Fitting an antibody to holo-[acyl-carrier-protein] synthase

An antibody approaching this site on bacterial holo-[acyl-carrier-protein] synthase faces mixed chemistry. Acidic and basic side chains lie beside aromatic rings, so it has to cover greasy surface without stranding charges away from water.

The target sequence: MIVGLGIDVARVDRIEDYLNRFGDRFIARVCTESEQREAARYSHTKSKANHLAGRIAAKEAASKALGTGFSGGVSWKDFEIVRQAGGCPLLRATGVAAQKMSQRGVSNVVLSISHDGGIAAAVVVFEGE

The starting antibody variable domains: VH: QVQLQQSGPGLVKPSQTLSLTCAISGDSNSLKKHLWNWIRQSPSRGLEWLGRIYPFRGWKNDYALSVKSRITINPDTSKNQFSLQLNSVTPEDTAVYYCARDADEDLDVFGIWGQGTLVTVSS VL: DIQMTQSPSSLSASVGDRVTITCRASQTVKAYLAWYQQKPGKAPKLLIYAASTLQSGVPSRFSGSGSGTDFTLTISSLQPEDFATYYCQQAWNPPTFGQGTKVEIK

Predicted structure:
Amino acid sequence: MIVGLGIDVARVDRIEDYLNRFGDRFIARVCTESEQREAARYSHTKSKANHLAGRIAAKEAASKALGTGFSGGVSWKDFEIVRQAGGCPLLRATGVAAQKMSQRGVSNVVLSISHDGGIAAAVVVFEGE
Amino acid sequence: QVQLQQSGPGLVKPSQTLSLTCAISGDSNSLKKHLWNWIRQSPSRGLEWLGRIYPFRGWKNDYALSVKSRITINPDTSKNQFSLQLNSVTPEDTAVYYCARDADEDLDVFGIWGQGTLVTVSS
Amino acid sequence: DIQMTQSPSSLSASVGDRVTITCRASQTVKAYLAWYQQKPGKAPKLLIYAASTLQSGVPSRFSGSGSGTDFTLTISSLQPEDFATYYCQQAWNPPTFGQGTKVEIK
Repeated sequence: MIVGLGIDVARVDRIEDYLNRFGDRFIARVCTESEQREAARYSHTKSKANHLAGRIAAKEAASKALGTGFSGGVSWKDFEIVRQAGGCPLLRATGVAAQKMSQRGVSNVVLSISHDGGIAAAVVVFEGE
Repeated sequence: QVQLQQSGPGLVKPSQTLSLTCAISGDSNSLKKHLWNWIRQSPSRGLEWLGRIYPFRGWKNDYALSVKSRITINPDTSKNQFSLQLNSVTPEDTAVYYCARDADEDLDVFGIWGQGTLVTVSS
Repeated sequence: DIQMTQSPSSLSASVGDRVTITCRASQTVKAYLAWYQQKPGKAPKLLIYAASTLQSGVPSRFSGSGSGTDFTLTISSLQPEDFATYYCQQAWNPPTFGQGTKVEIK
């Protein structure tokens, strides 16, 4: 049973602007340590921005699926995008986000990310009993 | 000249909500251009960053782990203000509370501070 | 969170002395370190950011150095108005402060 759904769209050029203004501290603010190491593998700002746009869209979509946005103690680092064997992205939750997901009976999370035309899109579905 | 003026009650009973407001003067459009923080200072904990609110694809918050479950920071663009709410306070929350703006020159460095508000949590 | 430890906790000095305060981070903060001065009853005042860059309006007798985990604030010739408490603060993520160093008249 679907208990939450979120979608978000992020412009890569706007993420690139943030990277140019704020550098690696922007990344450190929105990304977990594991995600920061992954982002560091991209040597060019545009390719890094494209990667991060997908991650940011995924976290925004997750916050919408939860119904909170980034409020009530839910923050960027409560969500982590993990690359599975086979390359599929997975969403993990910790902290306040995990607590709120548990309270809503979420037992499974499905994530999809796509890029085209300078835009990253992400969909998050929360499933439960 | 940009100035931060704090207001709010100086005495709060245990288990109630601490509420403070920071008003920005000297730049009527500044709330959407900068990062805005709450920081407190007590003899037992020293200076402690509590959280911030900032514009990035809408309004976003970051909160210190120690208060994350109890804190809310909200903007009020119509009044050029932002607020702090800290729920379920105990005497350990007694401190001087400051609002602060990030410095223009560097992030997470606090260049402009409010005057400070002593909040005592006591019966 | 990154812990910031200052040394010494307090010191006594005379006008004209060279004063050195150190700050150590529990892990690297690169060059993202700030120094503040605070006088009784007042908010902290930013002195230095990015480890070594003086904030506008701060006297040149103040200087900062270091990177990674070890940082130093130096006052080259202490003035009467410099008797205060000094704090370091890492600006990497999330912001945390040292416990302070009180500089007193000898």

Residues are numbered sequentially along each chain, not by an antibody scheme. Every structure and effect here comes from a computer prediction of the interface, not a measurement. Each variant is built on the best design so far, called the baseline, and compared with it.

1. What does light-chain Y32F do? Result: predicted binding is weaker, and the baseline stays. In CDR-L1, Y32 hydrogen-bonds to target D24 and rests against target R25. Phenylalanine keeps the ring but lacks the hydroxyl, and the variant cannot be placed reliably, which suggests that the hydrogen bond matters.

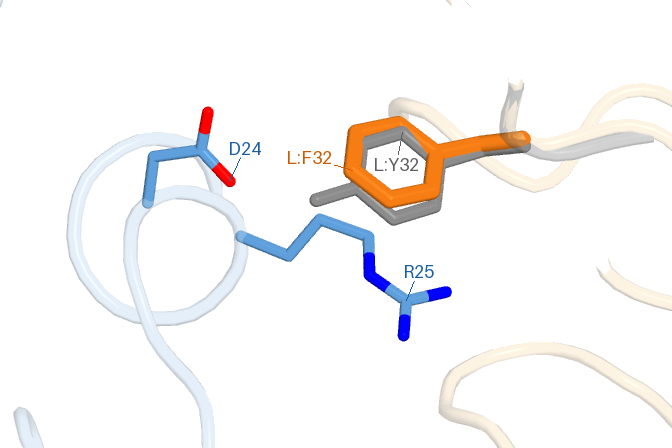
Light-chain Y32F is overlaid on the baseline pose near target D24 and R25, with the old side chain gray, the new one orange and target residues blue. Throughout, dashed lines are the polar contacts of just the one model drawn; a bond that most other predictions lack is treated as absent in the text.

2. How do heavy-chain R57K and light-chain Q27Y fare together? Result: the pair scores below the baseline and is dropped. R57, in CDR-H2, forms salt bridges with target D8 and E60, hydrogen-bonds to the backbone of target V9 and touches target A10. Q27, in CDR-L1, has no stable contact. Losing arginine's branched, charged tip is the likelier cause, but the edits are not separated and the new pose is uncertain.

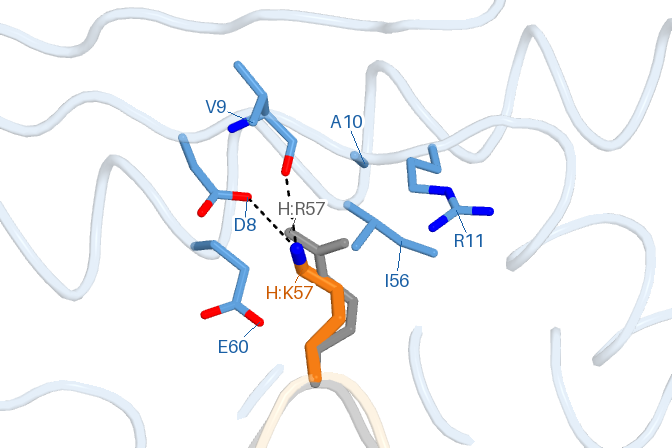
Heavy-chain R57K is shown with target D8, V9, A10 and E60.

3. What happens with heavy-chain L35E? Result: predicted affinity rises sharply, and this variant becomes the baseline. The CDR-H1 leucine only grazes target R29, whereas glutamate forms a salt bridge with it. Heavy-chain R52 also settles against R29. The new negative charge plausibly both anchors the target arginine and eases its repulsion from R52.

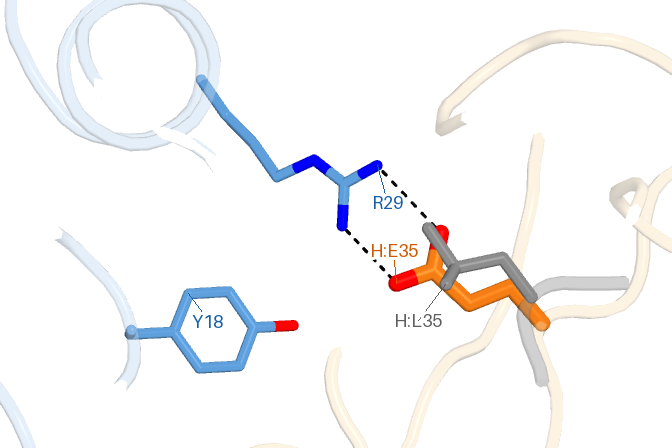
Heavy-chain L35E is shown with target Y18 and R29.

4. What is the effect of heavy-chain F56I? Result: it is predicted to destabilize the complex greatly, so F56 stays. This CDR-H2 ring nestles among target I15, Y18, F26 and W76, while isoleucine reaches only Y18 and F26. A smaller, branched side chain apparently cannot fill this hydrophobic patch.

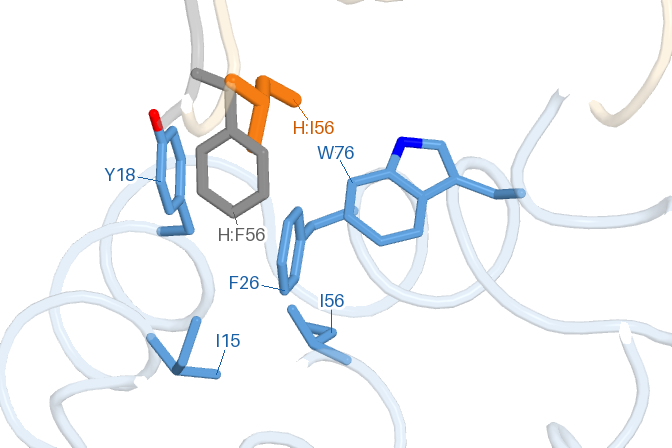
Heavy-chain F56I is shown with target I15, Y18, F26 and W76.

5. How does light-chain Y32V fare? Result: it scores far below the baseline and is discarded. The tyrosine's contacts with target D24 and R25 disappear, and the antibody adopts a different pose, with valine against target R21. The tyrosine may help set the antibody's orientation.

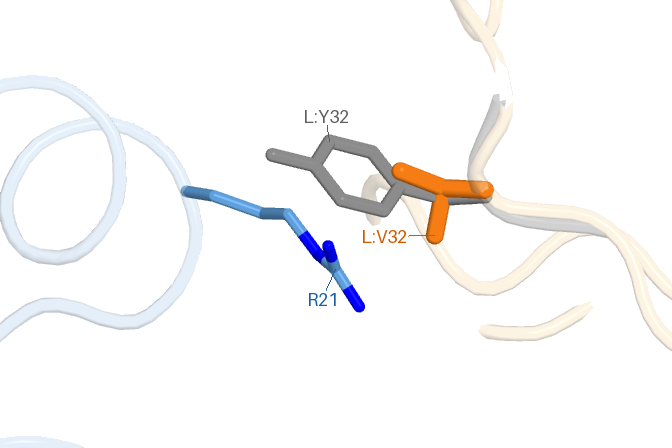
Light-chain Y32V is shown near target R21, with the old binder overlaid on the new pose.

6. What does heavy-chain Y54N do? Result: predicted binding is much weaker, and Y54 is retained. This CDR-H2 tyrosine lies against target R29 and hydrogen-bonds to target W76. Asparagine is polar too, but probably too short to do both jobs, although there is no dependable pose to confirm this.

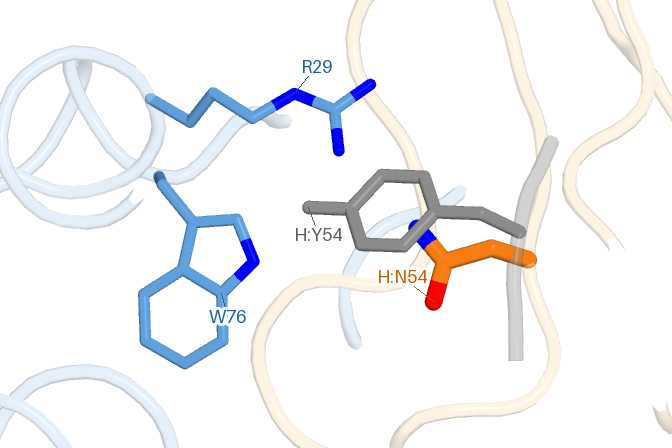
Heavy-chain Y54N is shown with target R29 and W76.

7. What follows from heavy-chain D108L? Result: the edit is predicted to be harmless but brings no gain, so it is not kept. In CDR-H3, a salt bridge to target R29 gives way to a glancing touch, and heavy-chain R52 no longer rests on R29. The bridge may be dispensable because heavy-chain E35 already supplies a countercharge.

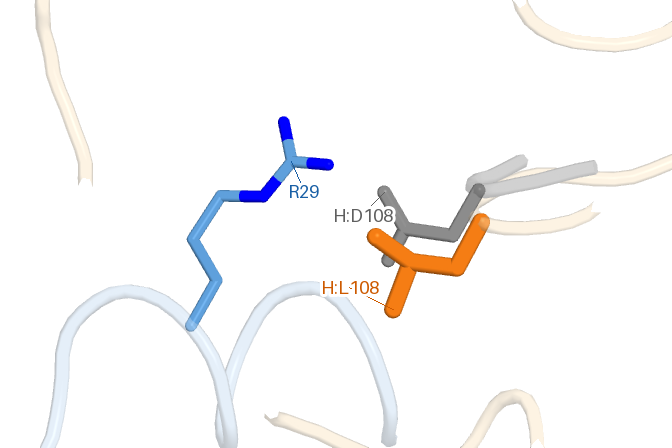
Heavy-chain D108L is shown with target R29.

8. What happens with heavy-chain F56V? Result: predicted affinity falls steeply, and the baseline stands. Of the ring's hydrophobic partners, valine keeps only target Y18. Heavy-chain Y54 also loses contact with target R29, and light-chain Y32 loses its hydrogen bond to target D24. As with isoleucine, the patch seems underfilled, and here the disturbance spreads.

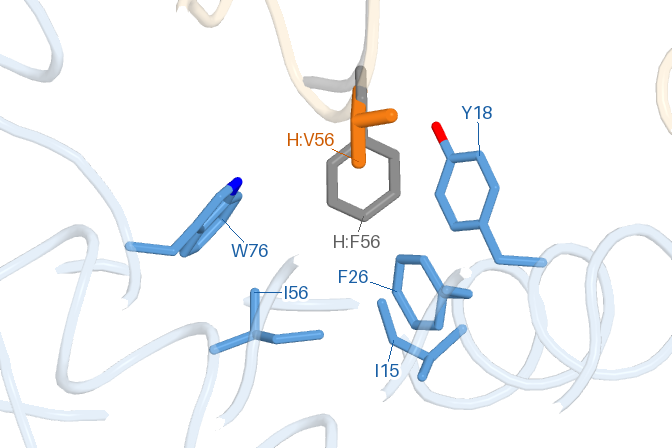
Heavy-chain F56V is shown with target I15, Y18, F26 and W76.

9. How does heavy-chain R52A fare? Result: it scores about level with the baseline, which is kept. R52, in CDR-H2, touches target R29 despite their like charges, while alanine makes no lasting contact. Lost packing and relieved repulsion may roughly cancel.

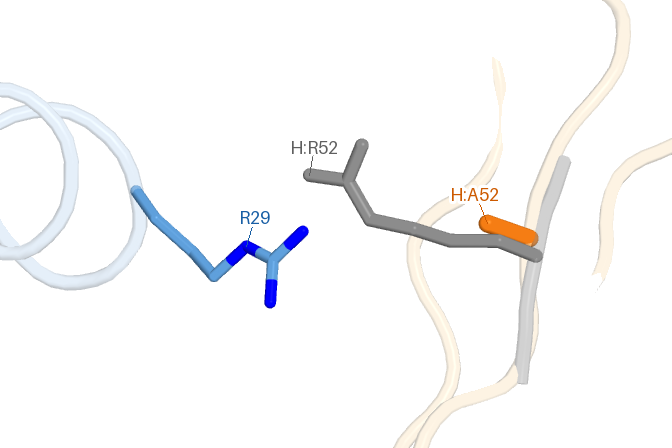
Heavy-chain R52A is shown with target R29.

10. What do heavy-chain Y54F and K60Y do together? Result: they are predicted to be very harmful, and neither is kept. Y54F removes the hydroxyl available for hydrogen bonding to target W76. K60Y replaces a CDR-H2 lysine that forms a salt bridge with target E60 and lies along target F70 and W76. No trustworthy pose emerges, and either edit could be responsible.

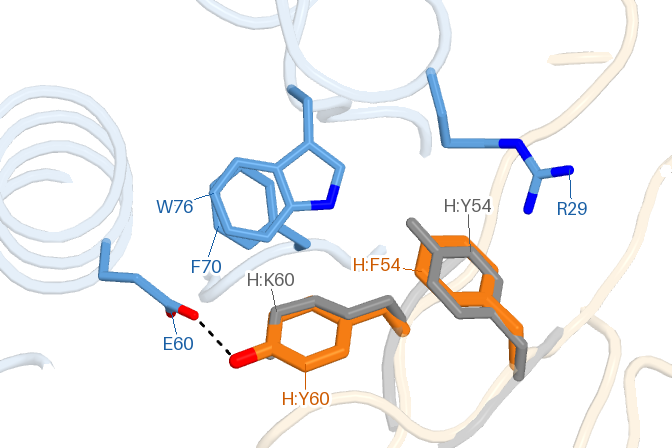
Heavy-chain Y54F and K60Y are shown with target R29, E60, F70 and W76.

11. What about light-chain K30R with light-chain N93G? Result: predicted binding is weaker, so both are dropped. In CDR-L1, arginine preserves the lysine's salt bridge to target D24. In CDR-L3, glycine gives up the asparagine's hydrogen bond to the backbone of target A28, and light-chain Y32 also loses its bond to D24. These losses could explain the decline, though neither edit is tested alone.

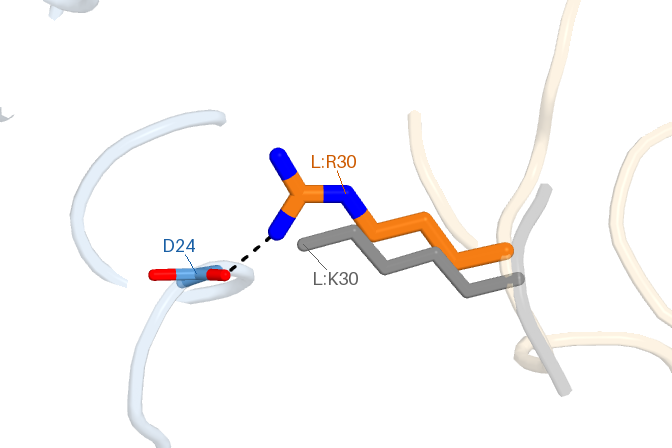
Light-chain K30R is shown with target D24.

12. How do heavy-chain K60I and N61F fare? Result: the pair is predicted to destabilize the complex severely and is set aside. Isoleucine cannot reproduce the lysine's salt bridge to target E60. Next door in CDR-H2, N61 hydrogen-bonds to the backbone of target F70, which a phenylalanine side chain cannot do. Either loss may matter, but the variant's placement is too uncertain to tell.

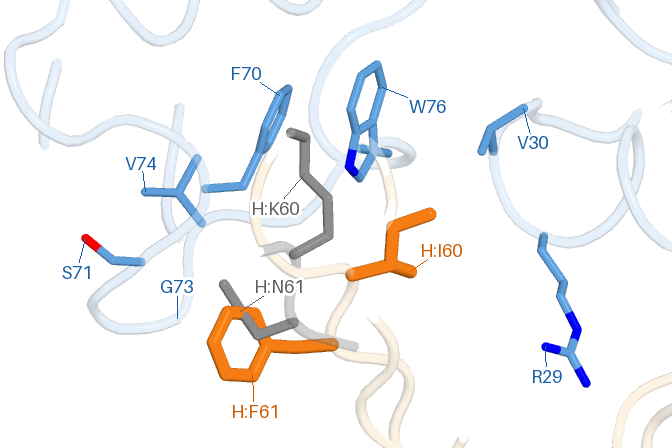
Heavy-chain K60I and N61F are shown with target F70, S71, G73, V74 and W76.

13. What comes of heavy-chain K60Y with light-chain Y32D? Result: the variant scores far below the baseline and is not carried forward. Y60 still touches target F70 and W76, but meets target E60 with a hydrogen bond and packing instead of a salt bridge. D32 gains a salt bridge to target R25 but loses the hydrogen bond to target D24. The new contacts apparently fail to replace the old, though each edit's share is unknown.

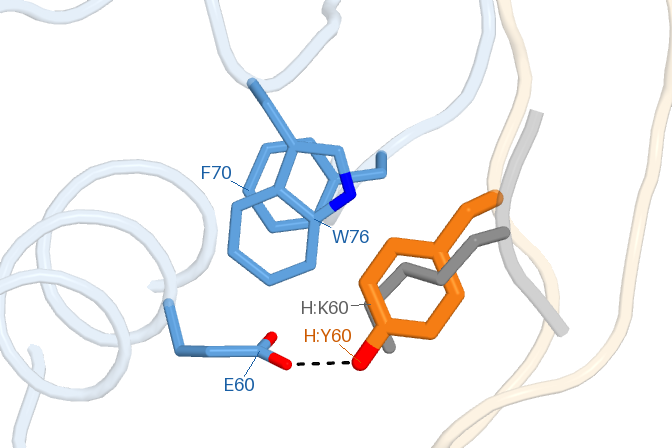
Heavy-chain K60Y is shown with target E60, F70 and W76.

14. What does heavy-chain L107Q do? Result: predicted binding is stronger, and the edit joins the baseline. The CDR-H3 leucine touches target F22, R25 and R29, and its backbone hydrogen-bonds to R25. Glutamine keeps only the R25 interactions, so the contacts do not explain the gain. A polar side chain may simply suit these charged surroundings better.

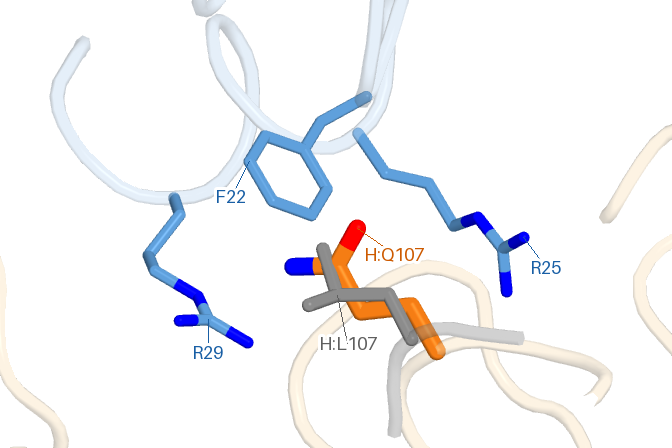
Heavy-chain L107Q is shown with target F22, R25 and R29.

15. What happens with heavy-chain K33T and Q107R? Result: predicted affinity rises, and both edits are kept. Position 33, in CDR-H1, has no stable target contact before or after. R107 trades the glutamine's interactions with target R25 for packing against target F22 and R29, despite R29's like charge. Meanwhile, heavy-chain D108 gains packing and a salt bridge with R25, and heavy-chain R57 reaches target I56. These gains may outweigh the repulsion, but neither edit can be credited alone.

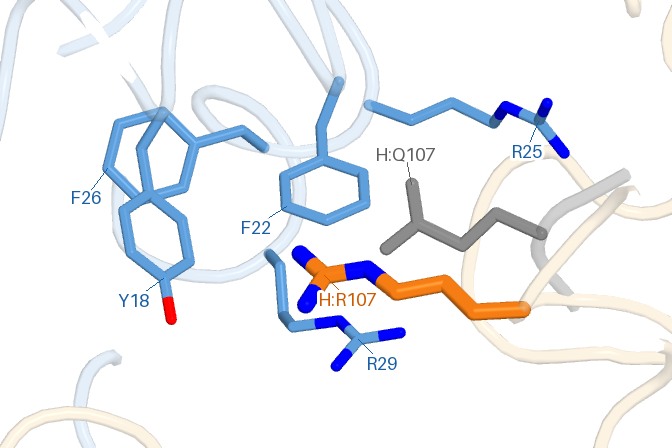
Heavy-chain Q107R is shown with target F22, R25 and R29.

The best design overall is variant 15, which carries heavy-chain K33T, L35E and L107R (by way of glutamine) with an unchanged light chain. Its interface is modelled with confidence, and its predicted binding is far stronger than the starting design's.

The final sequences: VH: QVQLQQSGPGLVKPSQTLSLTCAISGDSNSLKTHEWNWIRQSPSRGLEWLGRIYPFRGWKNDYALSVKSRITINPDTSKNQFSLQLNSVTPEDTAVYYCARDADEDRDVFGIWGQGTLVTVSS VL: DIQMTQSPSSLSASVGDRVTITCRASQTVKAYLAWYQQKPGKAPKLLIYAASTLQSGVPSRFSGSGSGTDFTLTISSLQPEDFATYYCQQAWNPPTFGQGTKVEIK

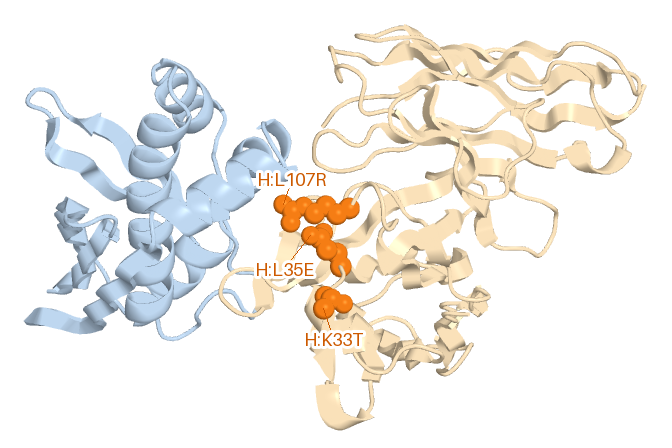
The whole final complex is shown with the target pale blue, the binder pale orange and the side chains that differ from the start as orange spheres.

So what does this target want from a binder? The predictions favor acidic partners for target R25 and R29. Heavy-chain E35, facing R29, gives the largest gain, while heavy-chain D106 pairs with R25. Heavy-chain R52 and D108 look replaceable when tested, although D108 later bridges both arginines. At heavy-chain 107, glutamine is favored over leucine, and arginine does better still alongside heavy-chain K33T.

In CDR-H2, the predictions favor a large aromatic side chain at heavy-chain 56 for the patch around target Y18, F26 and W76, with a hydrogen-bonding tyrosine at heavy-chain 54. They also favor keeping heavy-chain R57 and K60 as basic partners for the acidic region of target D8 and E60, though that evidence comes from paired edits. On the light chain, the preferred arrangement has Y32 and a basic residue at 30 engaging target D24, and N93 reaching the backbone of target A28.

The edits to avoid, by these predictions, are those that shrink the aromatic side chains at heavy-chain 54 and 56, remove the hydroxyl of light-chain Y32 or, less certainly, take the charge from heavy-chain K60.